# Walking the Interface of a Minibinder on a Winged Helix-Turn-Helix Regulator

## How the starting design sits

The target is a winged helix-turn-helix transcriptional regulator from a *Methanobrevibacter* species, a member of a family best known for binding DNA. The binder is a minibinder of 80 residues. Every structure and binding effect described here is inferred by computation; none has been observed in an experiment.

Target sequence: MVNPKELFEECPVAMGVELIKRKWLLLIVRDIYSGKTHFNEFKKENPGITNRVLSNCLKDMEEKGLIVKITSGKNQFDTEYHLTERGEKLNHVLYALGSYMAETDPYFDKFDEKQRAEIKSYLKNKYDIKVDF

Starting design: MEEKELVKTIEYGDYIFRLYEVKDEDTGDERLRVEAYLKDNKEPPLLTADMTVSKSQSEDTKNDPFRILIKYLIKYLANQ

The binder meets the target with two surfaces. Its strand 4 runs beside the target strand holding Val68 to Ser72, and the two backbones hydrogen-bond through binder residues Leu46, Thr48 and Asp50. Nearby on strand 3, Asp29 and Arg31 form salt bridges with target Lys59 and Glu62. The binder's C-terminal helix supplies the second surface: Ile68, Leu69 and Tyr72 cover target Thr84, Val68, Ile70 and His82, while Lys71 and Lys75 pair with target Glu85 and Glu88.

## Strand 4 and the charges on strand 3

The first mutant is M51Y + T52Y + V53H. In the starting design, Met51 packs against target Glu62 and Val68. Thr52 lies against Lys59, Glu62 and Glu63 and hydrogen-bonds to Glu62, and Val53 only grazes Glu63. This mutant is a much poorer predicted binder, so the starting design remains the running best. The model finds no dependable placement for it, leaving no new contacts to read. Bulk may be part of the problem, since Tyr is larger than Met or Thr.

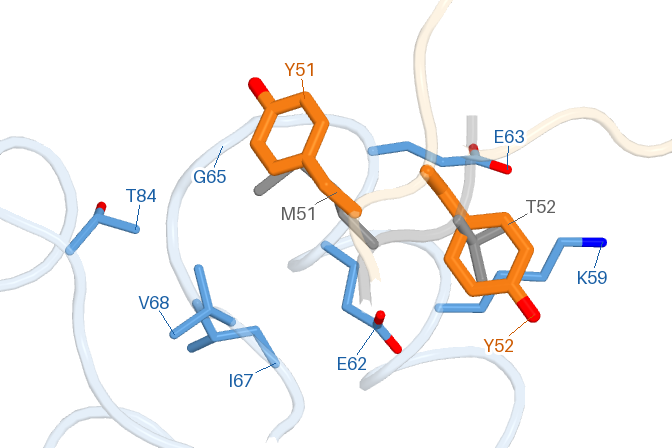
M51Y and T52Y near target Lys59, Glu62, Glu63 and Val68, with old side chains in gray, new ones in orange and the target in blue. Throughout, dashed lines are the polar contacts of just the one model drawn; only those that persist from model to model count as bonds in the text.

The next mutant is L46Q + A49G + M51Y. Leu46 pairs backbone to backbone with target Gly73, Ala49 lightly touches Lys69 and Ile70, and Met51 packs as before. The modelled interaction gets far weaker, and the running best is unchanged. Again the pose is unreliable. M51Y is common to both mutants so far, but neither tests it alone.

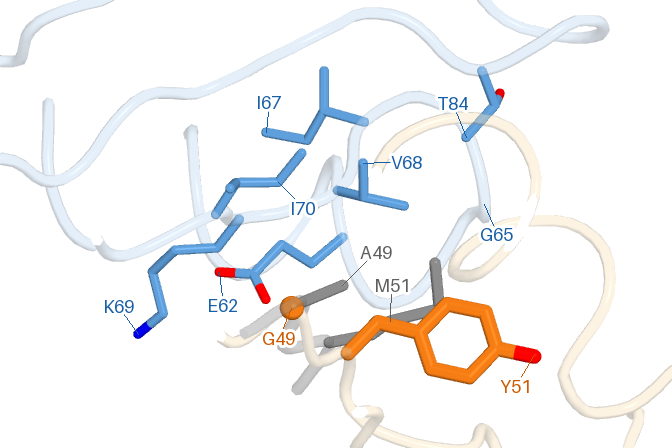
M51Y and A49G beside target Glu62, Val68, Lys69 and Ile70.

D29T is a single substitution on strand 3, where Asp29 forms a salt bridge with target Lys59. It is computed to be unfavorable, and the running best stays. Thr29 makes only slight contact with Lys59, and Met51 loses its packing on Glu62. The likely reason is charge: Thr has none to offer Lys59.

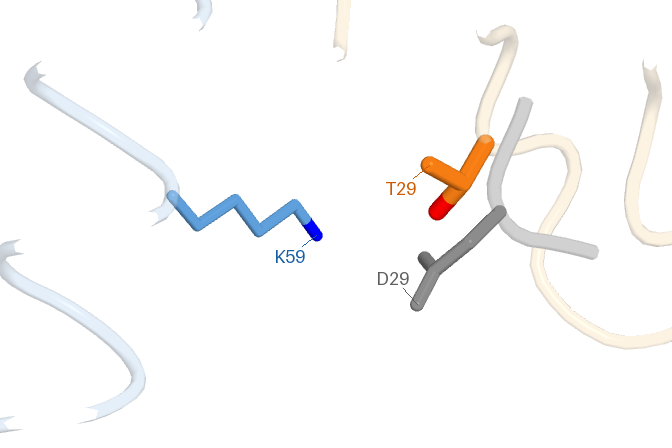
D29T opposite target Lys59.

In R31K + M51K + Y76D, Arg31 starts out bridged to target Glu62 but close to the like-charged Lys69. Met51 covers Glu62 and Val68, and Tyr76, on the helix, skims His82. The mutant ranks far lower in the predictions and is not carried forward. No trustworthy pose emerges. A charged Lys51 probably suits greasy Val68 poorly, though the other two substitutions may contribute.

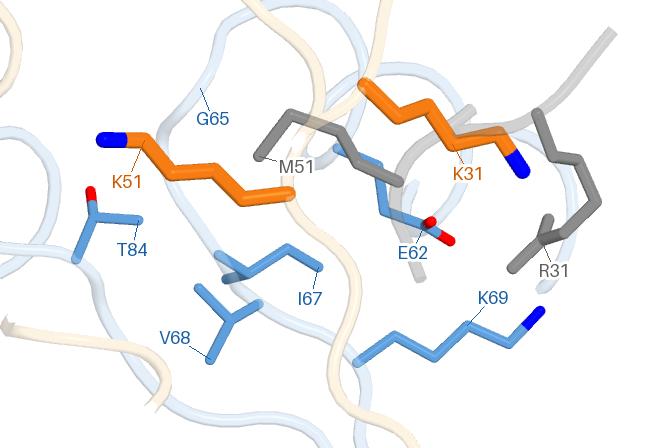
M51K and R31K near target Glu62, Val68 and Lys69.

## The outer loop and the middle of strand 4

Q57S changes a loop residue whose only contact is a faint one with target Glu63. Predicted binding is essentially unchanged, and the running best is kept. Ser57 has no lasting contact with the target, which suggests that the original touch contributed little.

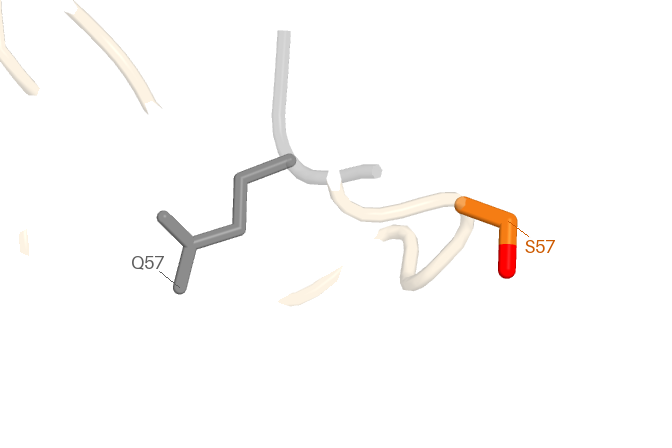
Q57S, with the old binder laid onto the new pose and no target residue close enough to be drawn.

The mutant D29Q + L46E + L69F alters three places: the Asp29 salt bridge with target Lys59, the Leu46 backbone pairing with Gly73, and Leu69, which packs on Val68 from the helix. It is predicted to bind much more weakly, and the running best holds. The pose is too uncertain to interpret. Gln29, like Thr29, lacks the negative charge that faces Lys59, which may explain part of the loss.

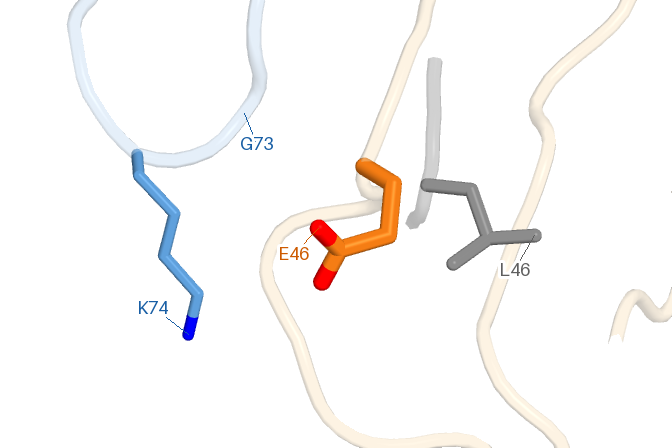
L46E near target Gly73 and Lys74.

A49I acts alone on strand 4, where Ala49 brushes target Lys69 and Ile70. The substitution is computed to be strongly unfavorable, so Ala49 stays. The model no longer settles on a binding mode. Ile is considerably larger than Ala, and crowding against the target strand is a reasonable inference.

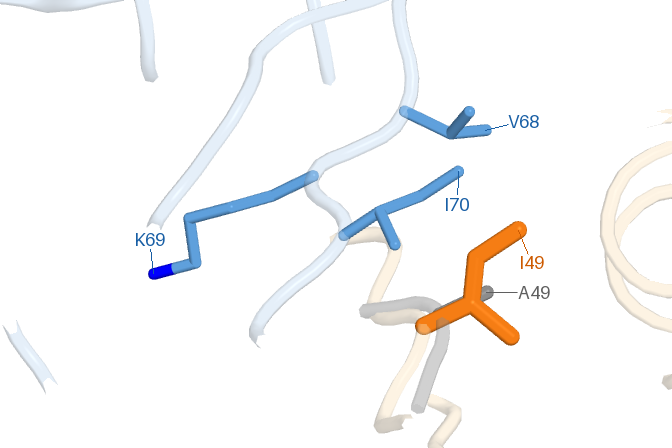
A49I beside target Val68, Lys69 and Ile70.

L46M + T52V + L69F returns to three positions already described: Leu46 at Gly73, Thr52 at Lys59, Glu62 and Glu63, and Leu69 at Val68. This is a far poorer predicted binder, and the running best does not change. Its placement is not credible enough to give contacts. Val52 has a nonpolar side chain that cannot hydrogen-bond to Glu62, one possible cause among three substitutions.

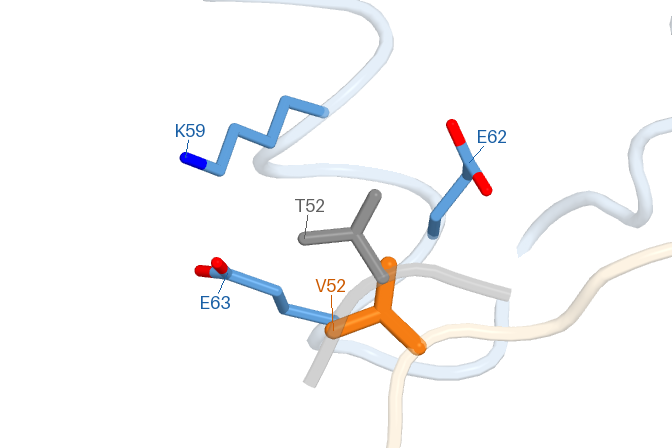
T52V near target Lys59, Glu62 and Glu63.

## The helix face

Y72N replaces a helix residue that packs on target Val68, Ile70 and His82 and also hydrogen-bonds to His82. The mutant is predicted to bind far more tightly and becomes the new running best. Asn72 keeps only the packing on Val68, while the binder's Tyr76 now packs on Ile70. The smaller side chain may leave room for Tyr76, but the contacts alone do not account for so large a gain.

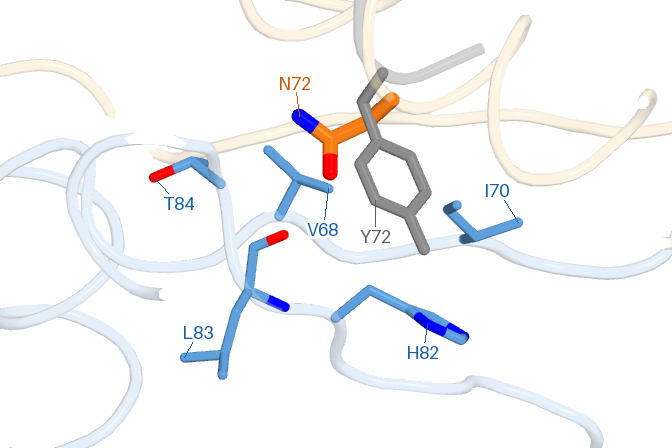
Y72N near target Val68, Ile70, His82 and Leu83.

L47P + K71E + K75M combines a strand change with two on the helix. Leu47 lightly touches target Ile70 through Gly73, while Lys71 and Lys75 form salt bridges with Glu85 and Glu88. The mutant ranks lower in the predictions, leaving Y72N as the running best. Pro47 keeps the light touches, but Glu71 now sits near like-charged Glu85, and Met75 has no stable contact. Pro44 and Leu46 also lose Gly73, and Met51 loses Val68. Removing favorable charge pairs is a likely contributor.

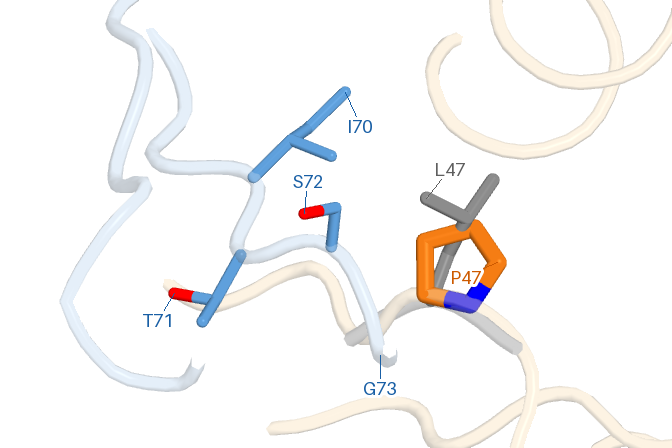
L47P near target Ile70, Thr71, Ser72 and Gly73.

I68S tests the helix residue that packs on target Thr84. The modelled interaction gets weaker, and the running best is retained. Ser68 still reaches Thr84, and Asp50 and Met51 gain packing on Lys69 and Gly65, but Arg31 loses its salt bridge with Glu62. A small polar side chain probably buries less greasy surface here than Ile does.

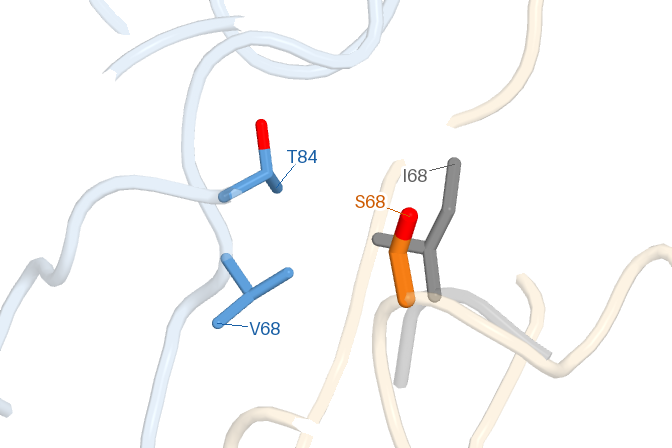
I68S near target Val68 and Thr84.

## Strand 4 and its flanking loops

The mutant P45L + L47A + T52H begins with Pro45 grazing target Gly73, Leu47 lightly touching Ile70 through Gly73, and Thr52 in its usual place against Lys59, Glu62 and Glu63. It is a better predicted binder and becomes the running best. His52 keeps its packing on Lys59 and Glu62 and its backbone hydrogen bonds, but loses the packing on Glu63 and the additional hydrogen bond to Glu62. Asp50 gains packing on Lys69, while Arg31 loses its salt bridge and Pro44 its hold on Gly73. His52 is still polar, which may suit this charged patch, but the gain cannot be assigned to any one substitution.

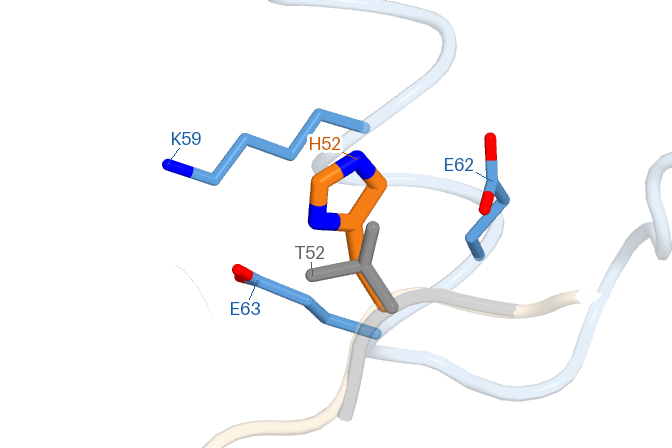
T52H near target Lys59, Glu62 and Glu63.

V53I enlarges a loop side chain that just reaches target Glu63. The prediction barely moves, and the running best is kept. Ile53 makes the same faint contact, as might be expected when one greasy residue replaces another at the edge.

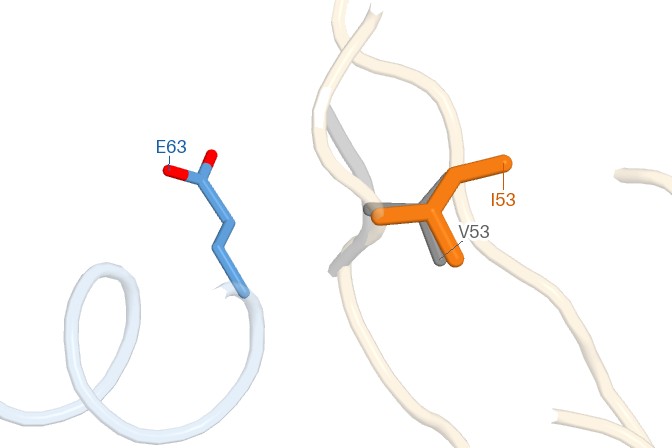
V53I near target Glu63.

In L46Y + M51L + S54D, Leu46 begins with its backbone pairing to target Gly73, Met51 packs on Glu62 and Gly65, and Ser54 grazes Glu63. The mutant is predicted to bind much more weakly, and the running best stands. It has no reliable pose. Asp54 would bring a negative charge towards Glu63, a plausible but unisolated cause.

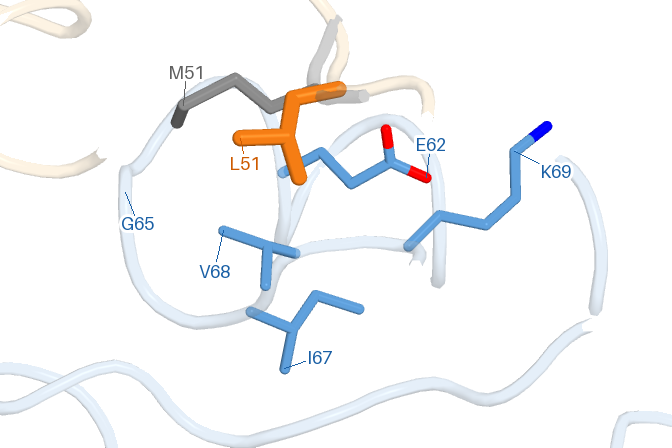
M51L, with the variant laid onto the earlier design's pose, near target Glu62, Gly65 and Val68.

V53R + L69Y + K75Y spans loop and helix: Val53 grazes target Glu63, Leu69 packs on Val68, and Lys75 is bridged to Glu88. It ranks far lower in the predictions, so the running best remains. Arg53 and Tyr69 retain their contacts and Leu73 gains packing on Ile70, but Tyr75 has no steady partner and Asp50 loses its packing on Lys69. The missing charge pair with Glu88 may matter, as it may with K75M.

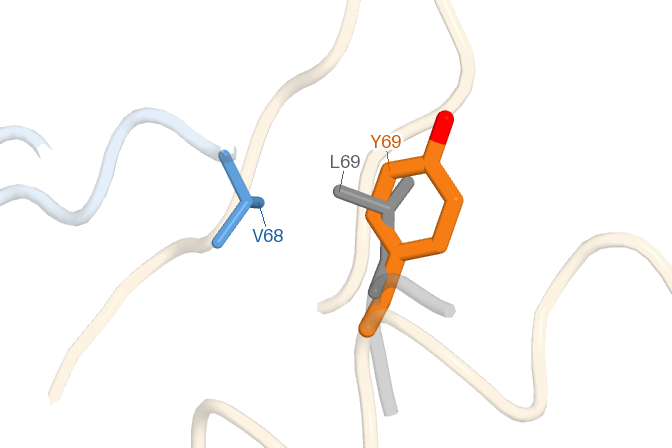
L69Y near target Val68.

In I10V + D50E + P65V, only Asp50 has a steady target contact, pairing with Lys69 through its backbone and also packing on it. Ile10 and Pro65 lie away from the target. The combination is computed to be favorable and becomes the running best. Glu50 retains the backbone pairing but not the packing, and the other two residues still make no steady contact. The contacts therefore do not explain the gain.

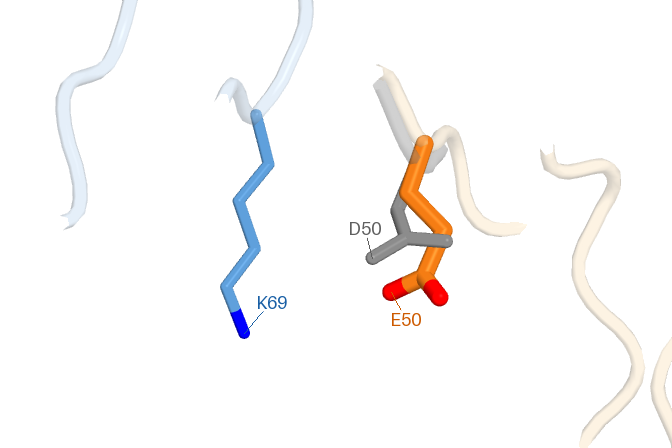
D50E near target Lys69.

A49E + M51F + V53K starts from Ala49 lightly touching target Val68, Lys69 and Ile70, Met51 packing on Gly65 and Val68, and Val53 at the edge of Glu63. The modelled interaction gets much weaker, and the running best is unchanged. No convincing pose is found. Extra bulk at positions 49 and 51 may again be hard to fit.

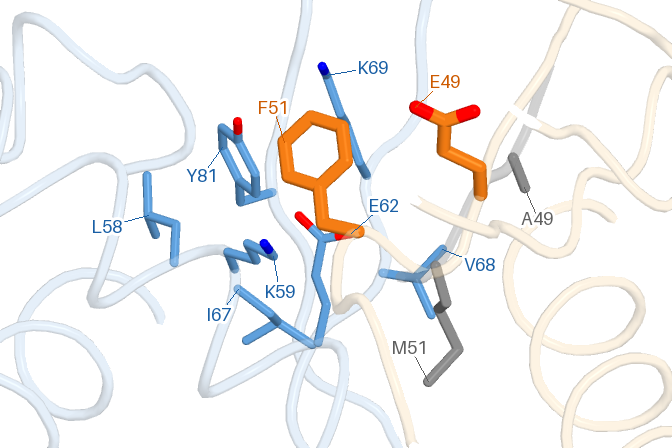
M51F and A49E, with the variant laid onto the earlier design's pose, near target Glu62, Val68 and Lys69.

L46F + A49S + L73V touches the Leu46 backbone pairing with target Gly73, Ala49's light contacts with Val68 to Ile70, and Leu73's faint one with Ile70. It is a far poorer predicted binder and is not carried forward. All three positions keep their contacts, and Glu50 even gains a salt bridge with Lys69; only Leu45's packing on Gly73 disappears. That seems too little to explain the size of the drop.

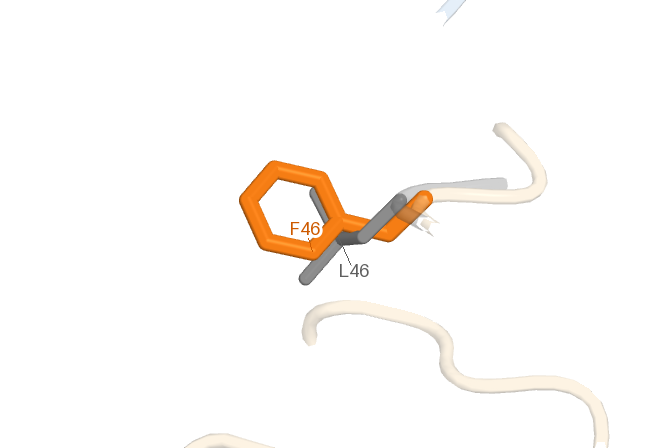
L46F, with no target residue close enough to be drawn.

## The complete binder

The overall best is the mutant that added I10V + D50E + P65V to the earlier Y72N and P45L + L47A + T52H. It is predicted to bind far more tightly than the starting design.

Final design: MEEKELVKTVEYGDYIFRLYEVKDEDTGDERLRVEAYLKDNKEPLLATAEMHVSKSQSEDTKNDVFRILIKNLIKYLANQ

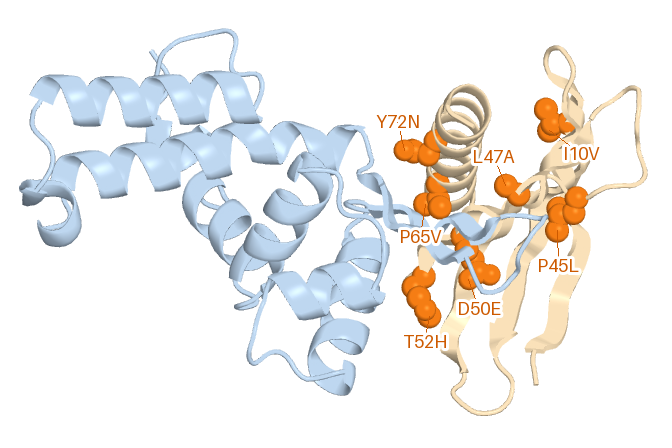
The whole final complex, with the target in pale blue, the binder in pale orange and the side chains that differ from the start as orange spheres.

## What this target wants from a binder

The predictions favor a strand laid along target residues Lys69 to Gly73, with a helix packed beside it. On the strand, position 49 should stay small: A49I alone is strongly unfavorable. Leu46 and Met51 are best left alone, since every mutant that changes them falls far behind, although none isolates either one. At position 52, polar His appears in a successful combination, while Tyr and Val appear only in failed ones.

Charge should complement the target. Asp29 suits Lys59, and its loss is unfavorable even by itself. Lys71 and Lys75 suit Glu85 and Glu88; an acid at 71 or a neutral residue at 75 appears only in poorer mutants, always with other changes. The Arg31 salt bridge seems less essential, as it is absent from the improved designs.

On the helix, position 68 favors greasy Ile over Ser, and Leu69 has no successful replacement, though it was never tested alone. The clearest single gain is Asn at 72, a reminder that more contact is not always better. Edge positions 53 and 57 tolerate the mild changes V53I and Q57S, so they offer little to gain.